Student: Before we discuss mutations, what is the target? I have its sequence: MLTGLGLIAVPTVAGWQSRVFWNASASVPLGLYIAAPADDIALGDLVLVRPPETLAAFLGERGYLARGVPLLKHVAALPPQVVCAEGTAIIVDGGSVAHRRATDRLGRALPTWHGCHALEPGEVLLLNGGEPDSLDGRYFGPLPRTSIVARLRPVWITGRGP
And this is the starting binder, a nanobody: QVQLQESGGGLVQPGGSLRLSCAASGTSYLGNFLGWYRQAPGKERELVASIIGESDTNYAESVEGRFTISRDNVKNTLYLQMNSLKPEDTAMYYCRDDNHDSWGQGTQVTVSS

Folding the sequences together gives this model.
Amino acid sequence: MLTGLGLIAVPTVAGWQSRVFWNASASVPLGLYIAAPADDIALGDLVLVRPPETLAAFLGERGYLARGVPLLKHVAALPPQVVCAEGTAIIVDGGSVAHRRATDRLGRALPTWHGCHALEPGEVLLLNGGEPDSLDGRYFGPLPRTSIVARLRPVWITGRGP
Amino acid sequence: QVQLQESGGGLVQPGGSLRLSCAASGTSYLGNFLGWYRQAPGKERELVASIIGESDTNYAESVEGRFTISRDNVKNTLYLQMNSLKPEDTAMYYCRDDNHDSWGQGTQVTVSS
């Protein structure tokens, strides 16, 4: 079930909308987050993601995410790590970190990728690996690093997401 | 840096077909977010076809059923098969690799009698 797509309800004040976010996404703990610069991204960071246009078009066509709505995902791999997709498993440096489904809840095929890739500079793998229903890099593969627009730090959260 | 080079454009009559190619160099593989864009004179560049991963494709409504995007990872090449071409398909066509933040130089497609 891909019900965990990120929806962000953001208080809009001049200059504040890029710095403070309320996360309503099922894939990440509900709560209020603050945006910080994305200059130095590390494994495990929670990041605000603007999907590349090709991914955004796909998400919009499927009704998974409205155009302009960002994703919230964790950094699961960075260069020069090796990422692989084998069967249902997503593997980073030899360890299984997530599993993918064949279809969404409407029975439509989800995107796949296969094989092993050493991440090149400018690529990042984004996964909410503990969330079976997260729509993330287990389906799309690595994203461009330029897709990351901010690091997120929790200010107040209600606990683990679903 | 990744270099993309389009080819296969040209002049064609309405109803004709063309096959565009986009060859990649400077990398061992094409990315997972690939697309063909076009820009007609006086208009904004628009996405006409995309492929996510190995086979998940999407098309602009104006070209659906007529255009087919595909990729060949052995040759590091992205393709656009364009059938049933119409005068409104006339544009400069560009390939894009979002993972490598790379654009091709463009290839002109002109559909006229």

Tutor: The target is an S26 family signal peptidase from Acetobacteraceae, possibly just one domain of it. Such enzymes cut signal peptides from exported proteins. Everything we discuss, structures and binding outcomes alike, is computed from predicted interfaces; nothing has been measured. Residues are numbered sequentially along each chain.

Student: What does the site look like?

Tutor: It mixes greasy and acidic surface. The binder's F33, in CDR1, sits against the target's L55, F140, L143 and P144. Nearby are the target's acids E53, E61, E120 and E123. The binder's CDR2 lies near the target's F58, P111 and H114, and its CDR3 near P52, T54 and P142.

Student: The first mutant pairs L34N in CDR1 with H100Y in CDR3. L34 only grazes the target's T54, and H100 sits at the edge of E120 and E123. Is the pair likely to make the binder stickier toward the target?

Tutor: No, it is predicted to be much less sticky, so the starting design remains the running best. N34 still only grazes T54, while Y100 makes slight contact with H117, E120 and E123. These contacts don't explain so large a drop, and the pair alone can't say which mutation matters.

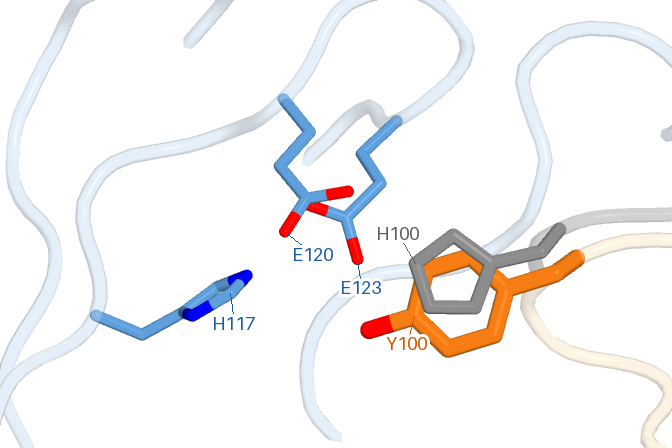
Close-up of H100Y with the target's H117, E120 and E123; the old side chain is gray, the new one orange and the target's residues blue. Here and below, any dashes link polar atoms that lie close in one sampled model; a bond that most other predictions lack is treated as absent in the text.

Student: Next, F33E with E54Q. F33 packs against L55, F140, L143 and P144, and E54, in CDR2, against H114. Is binding impaired by this double mutant?

Tutor: Yes, badly impaired, by prediction, and the running best stays. The model gives no reliable placement for either new side chain. A charged E33 probably suits that greasy patch poorly, though E54Q changed too, so the blame can't be assigned.

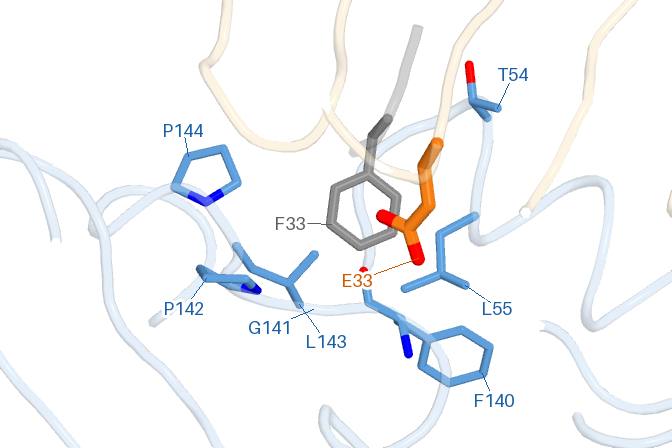
Close-up of F33E beside the target's T54, L55, F140, G141, P142, L143 and P144.

Student: What about L34N by itself? L34 has only that slight contact with T54. Compare the mutant with the running best: which binds the target more tightly?

Tutor: Neither; they are predicted to be about equivalent, and L34 is kept. N34 touches T54 as lightly as before, which may be why little changes. It also suggests that the first mutant's loss came from H100Y, or from the combination.

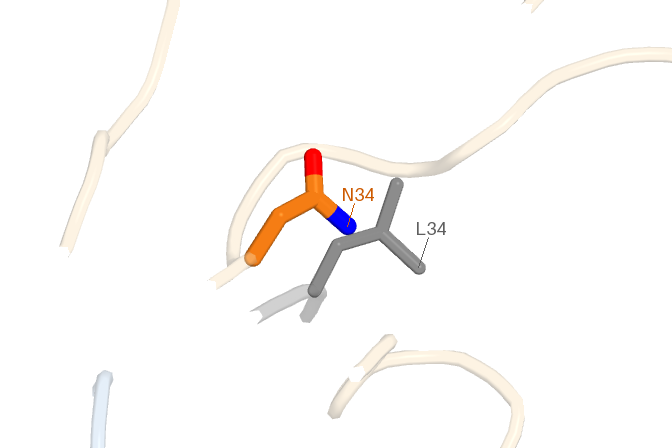
Close-up of L34N, where no target residue is close enough to be drawn.

Student: Now two CDR3 mutations, D98E and N99L. D98 packs on P52 and hydrogen-bonds to T54; N99 hydrogen-bonds to the backbone of P142. Would you expect them to help this binder engage the target?

Tutor: Yes, the pair is predicted to help, and both are carried forward as the new running best. E98 now packs on P52, E53 and T54, with hydrogen bonds to T54 and to the backbone of E53 and T54. L99 packs on E123, P142, L143 and P144. Greasy L99 plausibly suits L143 and the prolines better than polar N99 did, but the two gains aren't separated.

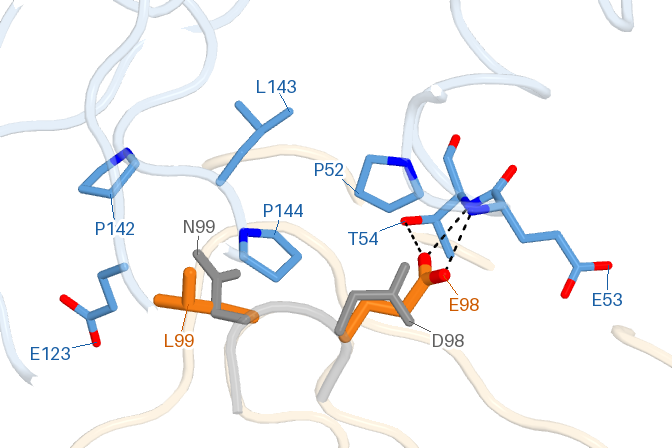
Close-up of D98E and N99L with the target's P52, E53, T54, E123, P142, L143 and P144.

Student: From there, L34E with L99Y. L34 still grazes T54, and L99 covers E123, P142, L143 and P144. Is this mutant likely to be stickier toward the target?

Tutor: No, much less sticky in the predictions, so neither mutation is kept. Y99 gains a hydrogen bond to E123 but no longer packs on P142 or P144, while E34 still only grazes T54. Losing the proline contacts may cost more than the new bond returns, though L34E could contribute.

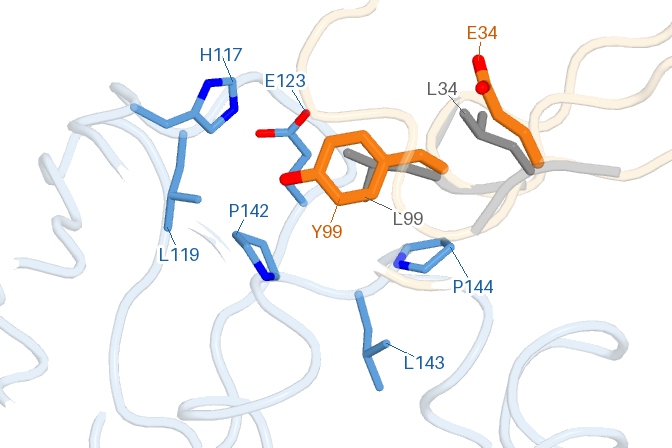
Close-up of L99Y and L34E with the target's H117, L119, E123, P142, L143 and P144.

Student: And L34M with L99F? The old residues are the same: L34 near T54, L99 on E123 and the P142 to P144 stretch. Is binding impaired?

Tutor: Yes, the model expects a large impairment, and the running best stands. Yet F99 packs on the same four residues as L99, and M34 grazes T54 as L34 did. A hydrogen bond from E54 to T112 disappears, but the contacts don't clearly explain the size of the loss.

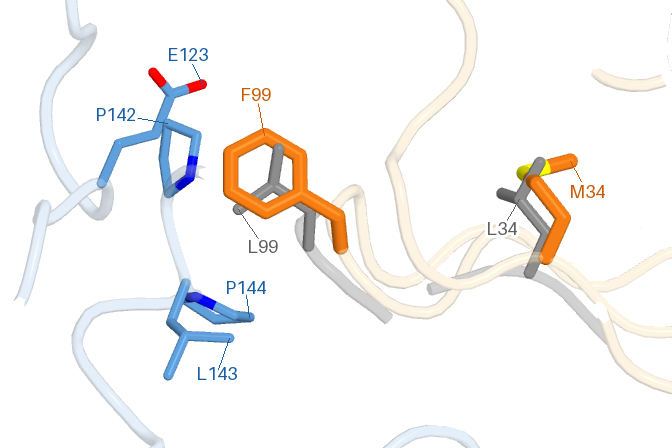
Close-up of L99F and L34M with the target's E123, P142, L143 and P144.

Student: Let's test E98L alone. E98 packs on P52, E53 and T54 and hydrogen-bonds to T54 and to the backbone of E53 and T54. Which binds more tightly, the mutant or the running best?

Tutor: The running best, by a wide predicted margin. L98 keeps only its packing on T54. A leucine side chain can't form hydrogen bonds, which probably accounts for much of the loss.

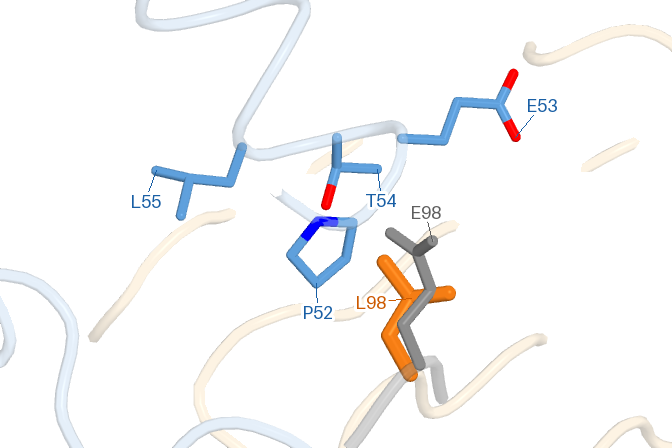
Close-up of E98L with the target's P52, E53, T54 and L55.

Student: Then E98Y, replacing the same set of contacts. Tyrosine is large but can still hydrogen-bond. Would you expect it to help the binder engage?

Tutor: No, it is predicted to hinder engagement severely, so E98 stays. Y98 packs on P52, E53 and T54 just as E98 did, but none of the hydrogen bonds remain. With the packing preserved, their loss is the likeliest reason.

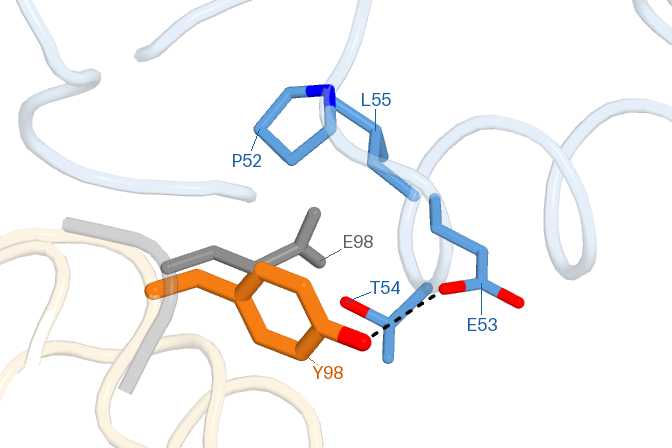
Close-up of E98Y with the target's P52, E53, T54 and L55.

Student: Can we isolate L99F? L99 packs on E123, P142, L143 and P144. Does the single mutant look stickier toward the target?

Tutor: No, far less sticky, according to the model, and L99 is retained. So L99F is damaging without any change at L34. F99 lists the same packing partners, so contacts alone don't explain it; perhaps the bulkier ring fits less comfortably there.

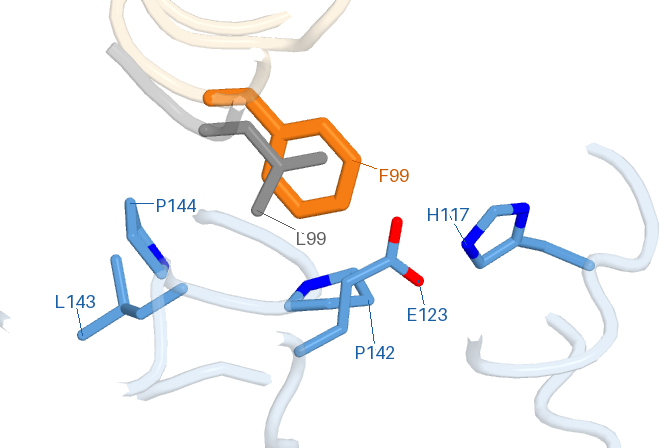
Close-up of L99F with the target's H117, E123, P142, L143 and P144.

Student: Try E98K with L99Y. This swaps E98's hydrogen bonds around E53 and T54, and L99's greasy packing, for a positive charge and an aromatic ring. Is binding impaired?

Tutor: Yes, the predicted impairment is large, and the running best doesn't change. The binder shifts on the target. K98 forms salt bridges with E120 and E123, while Y99 moves to W113, H117 and P142, with hydrogen bonds to H114 and E123. Opposite charges do attract, but here they apparently don't repay what the original arrangement loses.

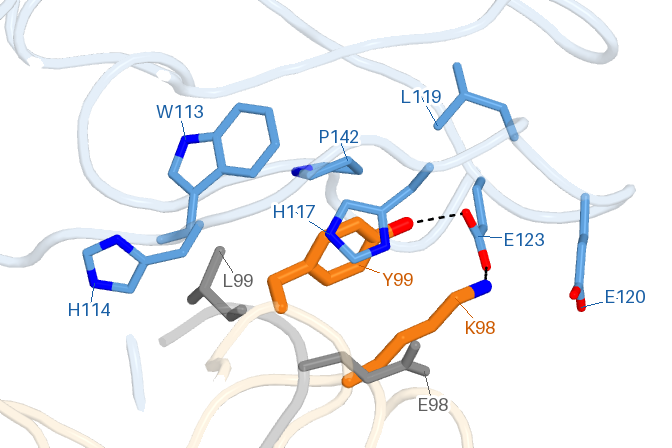
Close-up of L99Y and E98K, with the old binder laid onto the new pose, and the target's W113, H114, H117, L119, E120, E123 and P142.

Student: Now Y29F in CDR1 with E98D. Y29 packs on H117, and E98 has its hydrogen bonds at E53 and T54. How does this mutant compare with the running best?

Tutor: The running best is predicted to bind more tightly, by a clear but less dramatic margin. F29 has no steady target contact. D98 still bonds to T54 but loses E53, perhaps because its side chain is shorter. Either mutation could be responsible.

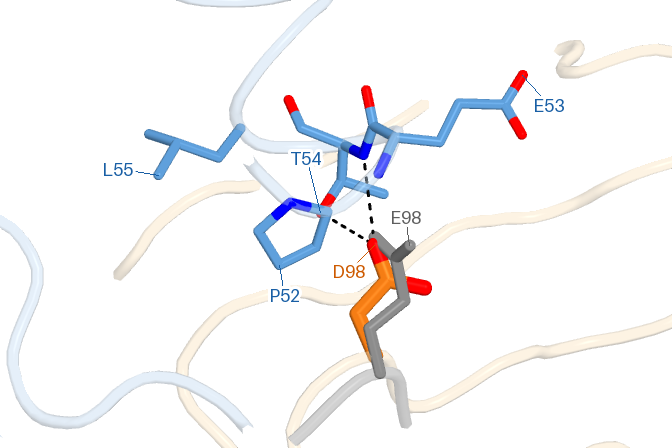
Close-up of E98D with the target's P52, E53, T54 and L55.

Student: What if E98D comes with E54D instead? E54 packs on T112 and H114 and hydrogen-bonds to both. Should this pair help engagement?

Tutor: No, it should hinder it, again by a clear predicted margin. D54 keeps its hydrogen bonds but not its packing, and D98 keeps only P52. Both replacements are shorter acids, so reduced reach is a reasonable inference, with the blame still shared.

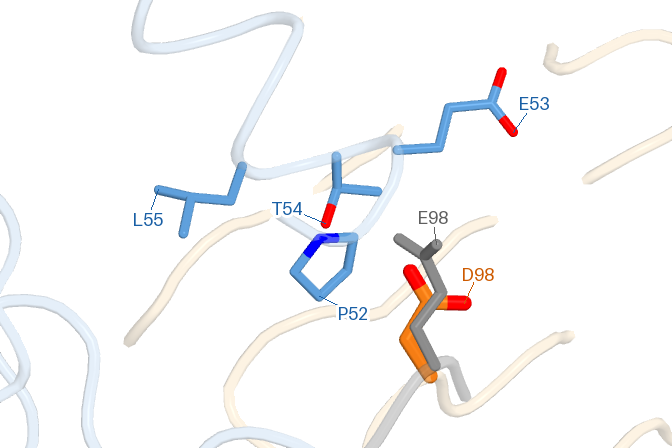
Close-up of E98D with the target's P52, E53, T54 and L55.

Student: Next, Y29L and I52T. Y29 packs on H117; I52, in CDR2, packs on T54, L55, F58 and P111. Is the mutant likely to be stickier?

Tutor: No, much less sticky by prediction, so both old residues stay. L29 has no steady contact, and T52 keeps only P111. Threonine is smaller and more polar than isoleucine, which probably suits this greasy surface less, though Y29L may add to the loss.

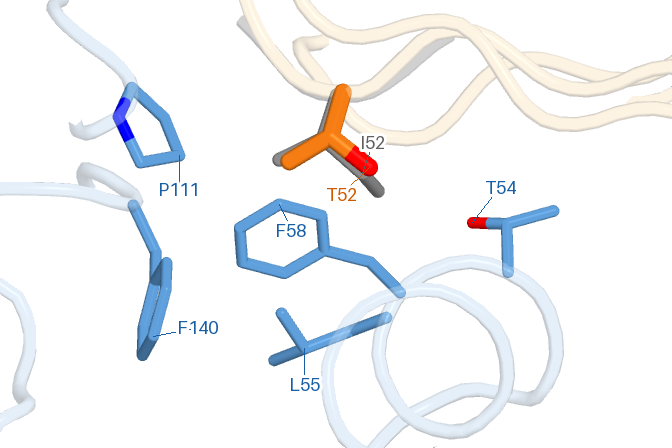
Close-up of I52T with the target's T54, L55, F58, P111 and F140.

Student: How about N32R with S50D? N32 packs on F140 and hydrogen-bonds to its backbone, while S50 packs on T54. Does this pair impair binding?

Tutor: Yes, severely, the model suggests, and the running best holds. R32 turns to W113 and gives up F140; D50 still packs on T54. The lost F140 hydrogen bond is a plausible cause, but S50D isn't cleared.

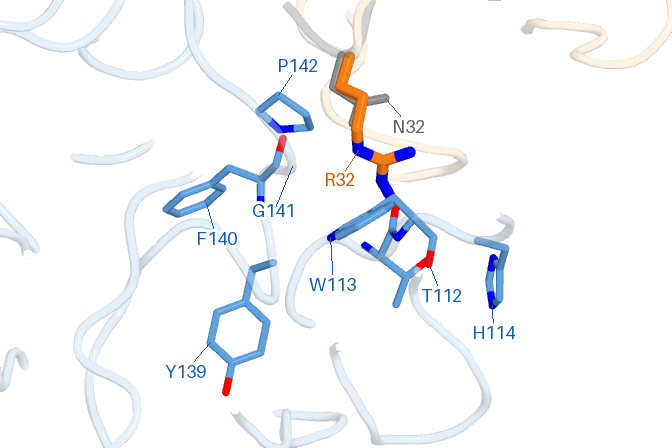
Close-up of N32R with the target's T112, W113, H114, Y139, F140, G141 and P142.

Student: Here's a single CDR2 mutation, N58R. N58 packs on E61. Which looks tighter, the mutant or the running best?

Tutor: The N58R mutant, by prediction, so it becomes the running best. R58 packs on F58 and forms a salt bridge with E61. That opposite-charge pairing is the likely benefit, even with the target's positively charged R62 close by.

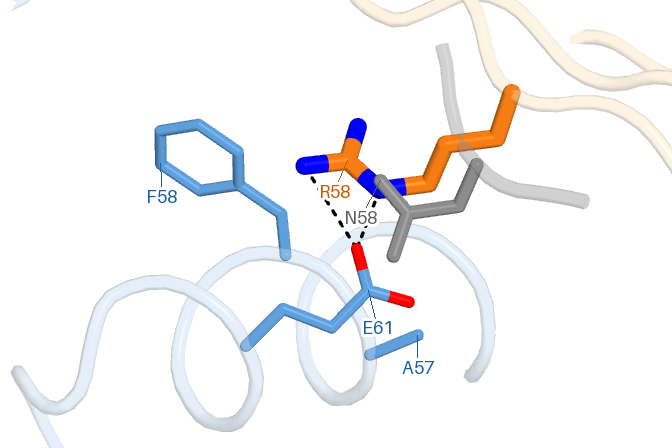
Close-up of N58R with the target's A57, F58 and E61.

Student: And G53V with D56T, also in CDR2? G53 only brushes T112. D56 packs on F58 and P111 and has a salt bridge with R62. Would you expect the pair to help?

Tutor: Yes, it is predicted to improve engagement, and both mutations are carried forward. V53 packs on P111, T112, W113 and F140; T56 keeps F58 but gives up the salt bridge. V53's added greasy surface may outweigh that loss, though the pair doesn't separate the two effects.

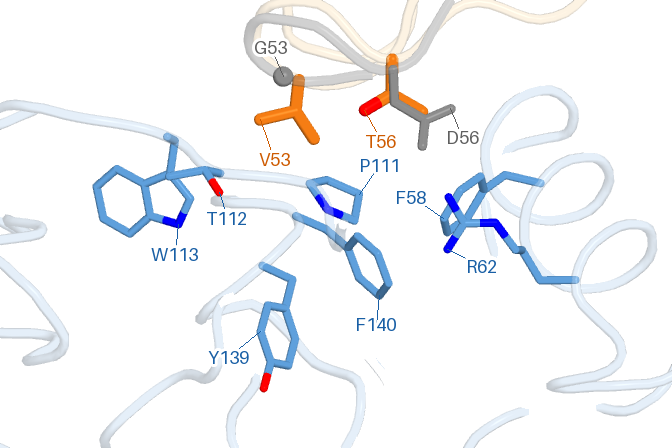
Close-up of D56T and G53V with the target's F58, R62, P111, T112, W113, Y139 and F140.

Student: So where does that leave us?

Tutor: This last mutant is the overall best. It carries D98E, N99L, N58R, G53V and D56T, and is predicted to bind far better than the start. Its sequence is: QVQLQESGGGLVQPGGSLRLSCAASGTSYLGNFLGWYRQAPGKERELVASIIVESTTRYAESVEGRFTISRDNVKNTLYLQMNSLKPEDTAMYYCRDELHDSWGQGTQVTVSS

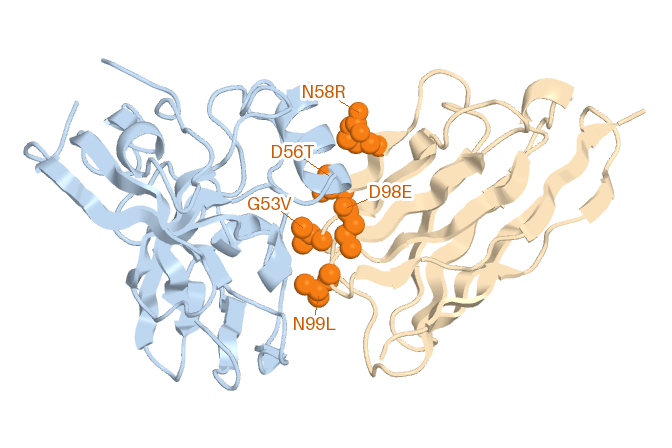
The whole final complex, with the target pale blue, the binder pale orange and the side chains that differ from the start shown as orange spheres.

Student: What does this target want from a binder?

Tutor: The predictions favor five things.

First, a glutamate at 98, reaching the hydrogen bonds around the target's E53 and T54. Leucine and tyrosine each fail there alone; lysine and aspartate fare poorly too, but only alongside other mutations.

Second, a leucine at 99, against L143 and P144. Phenylalanine is harmful even alone, and tyrosine fails in both pairs that include it.

Third, greasy side chains at 33, 52 and 53, facing surfaces such as L55, F58, P111 and F140. The evidence at each comes from paired mutations, so hold it more loosely.

Fourth, an arginine at 58 to meet E61. Matching charge isn't enough by itself, though: the lysine at 98 finds E120 and E123, yet its mutant does badly.

Fifth, caution at Y29, N32 and E54. They touch H117, F140 and H114 respectively, and every mutant changing them is predicted to be worse, always with a second mutation present. Position 34 matters less: asparagine there changes almost nothing.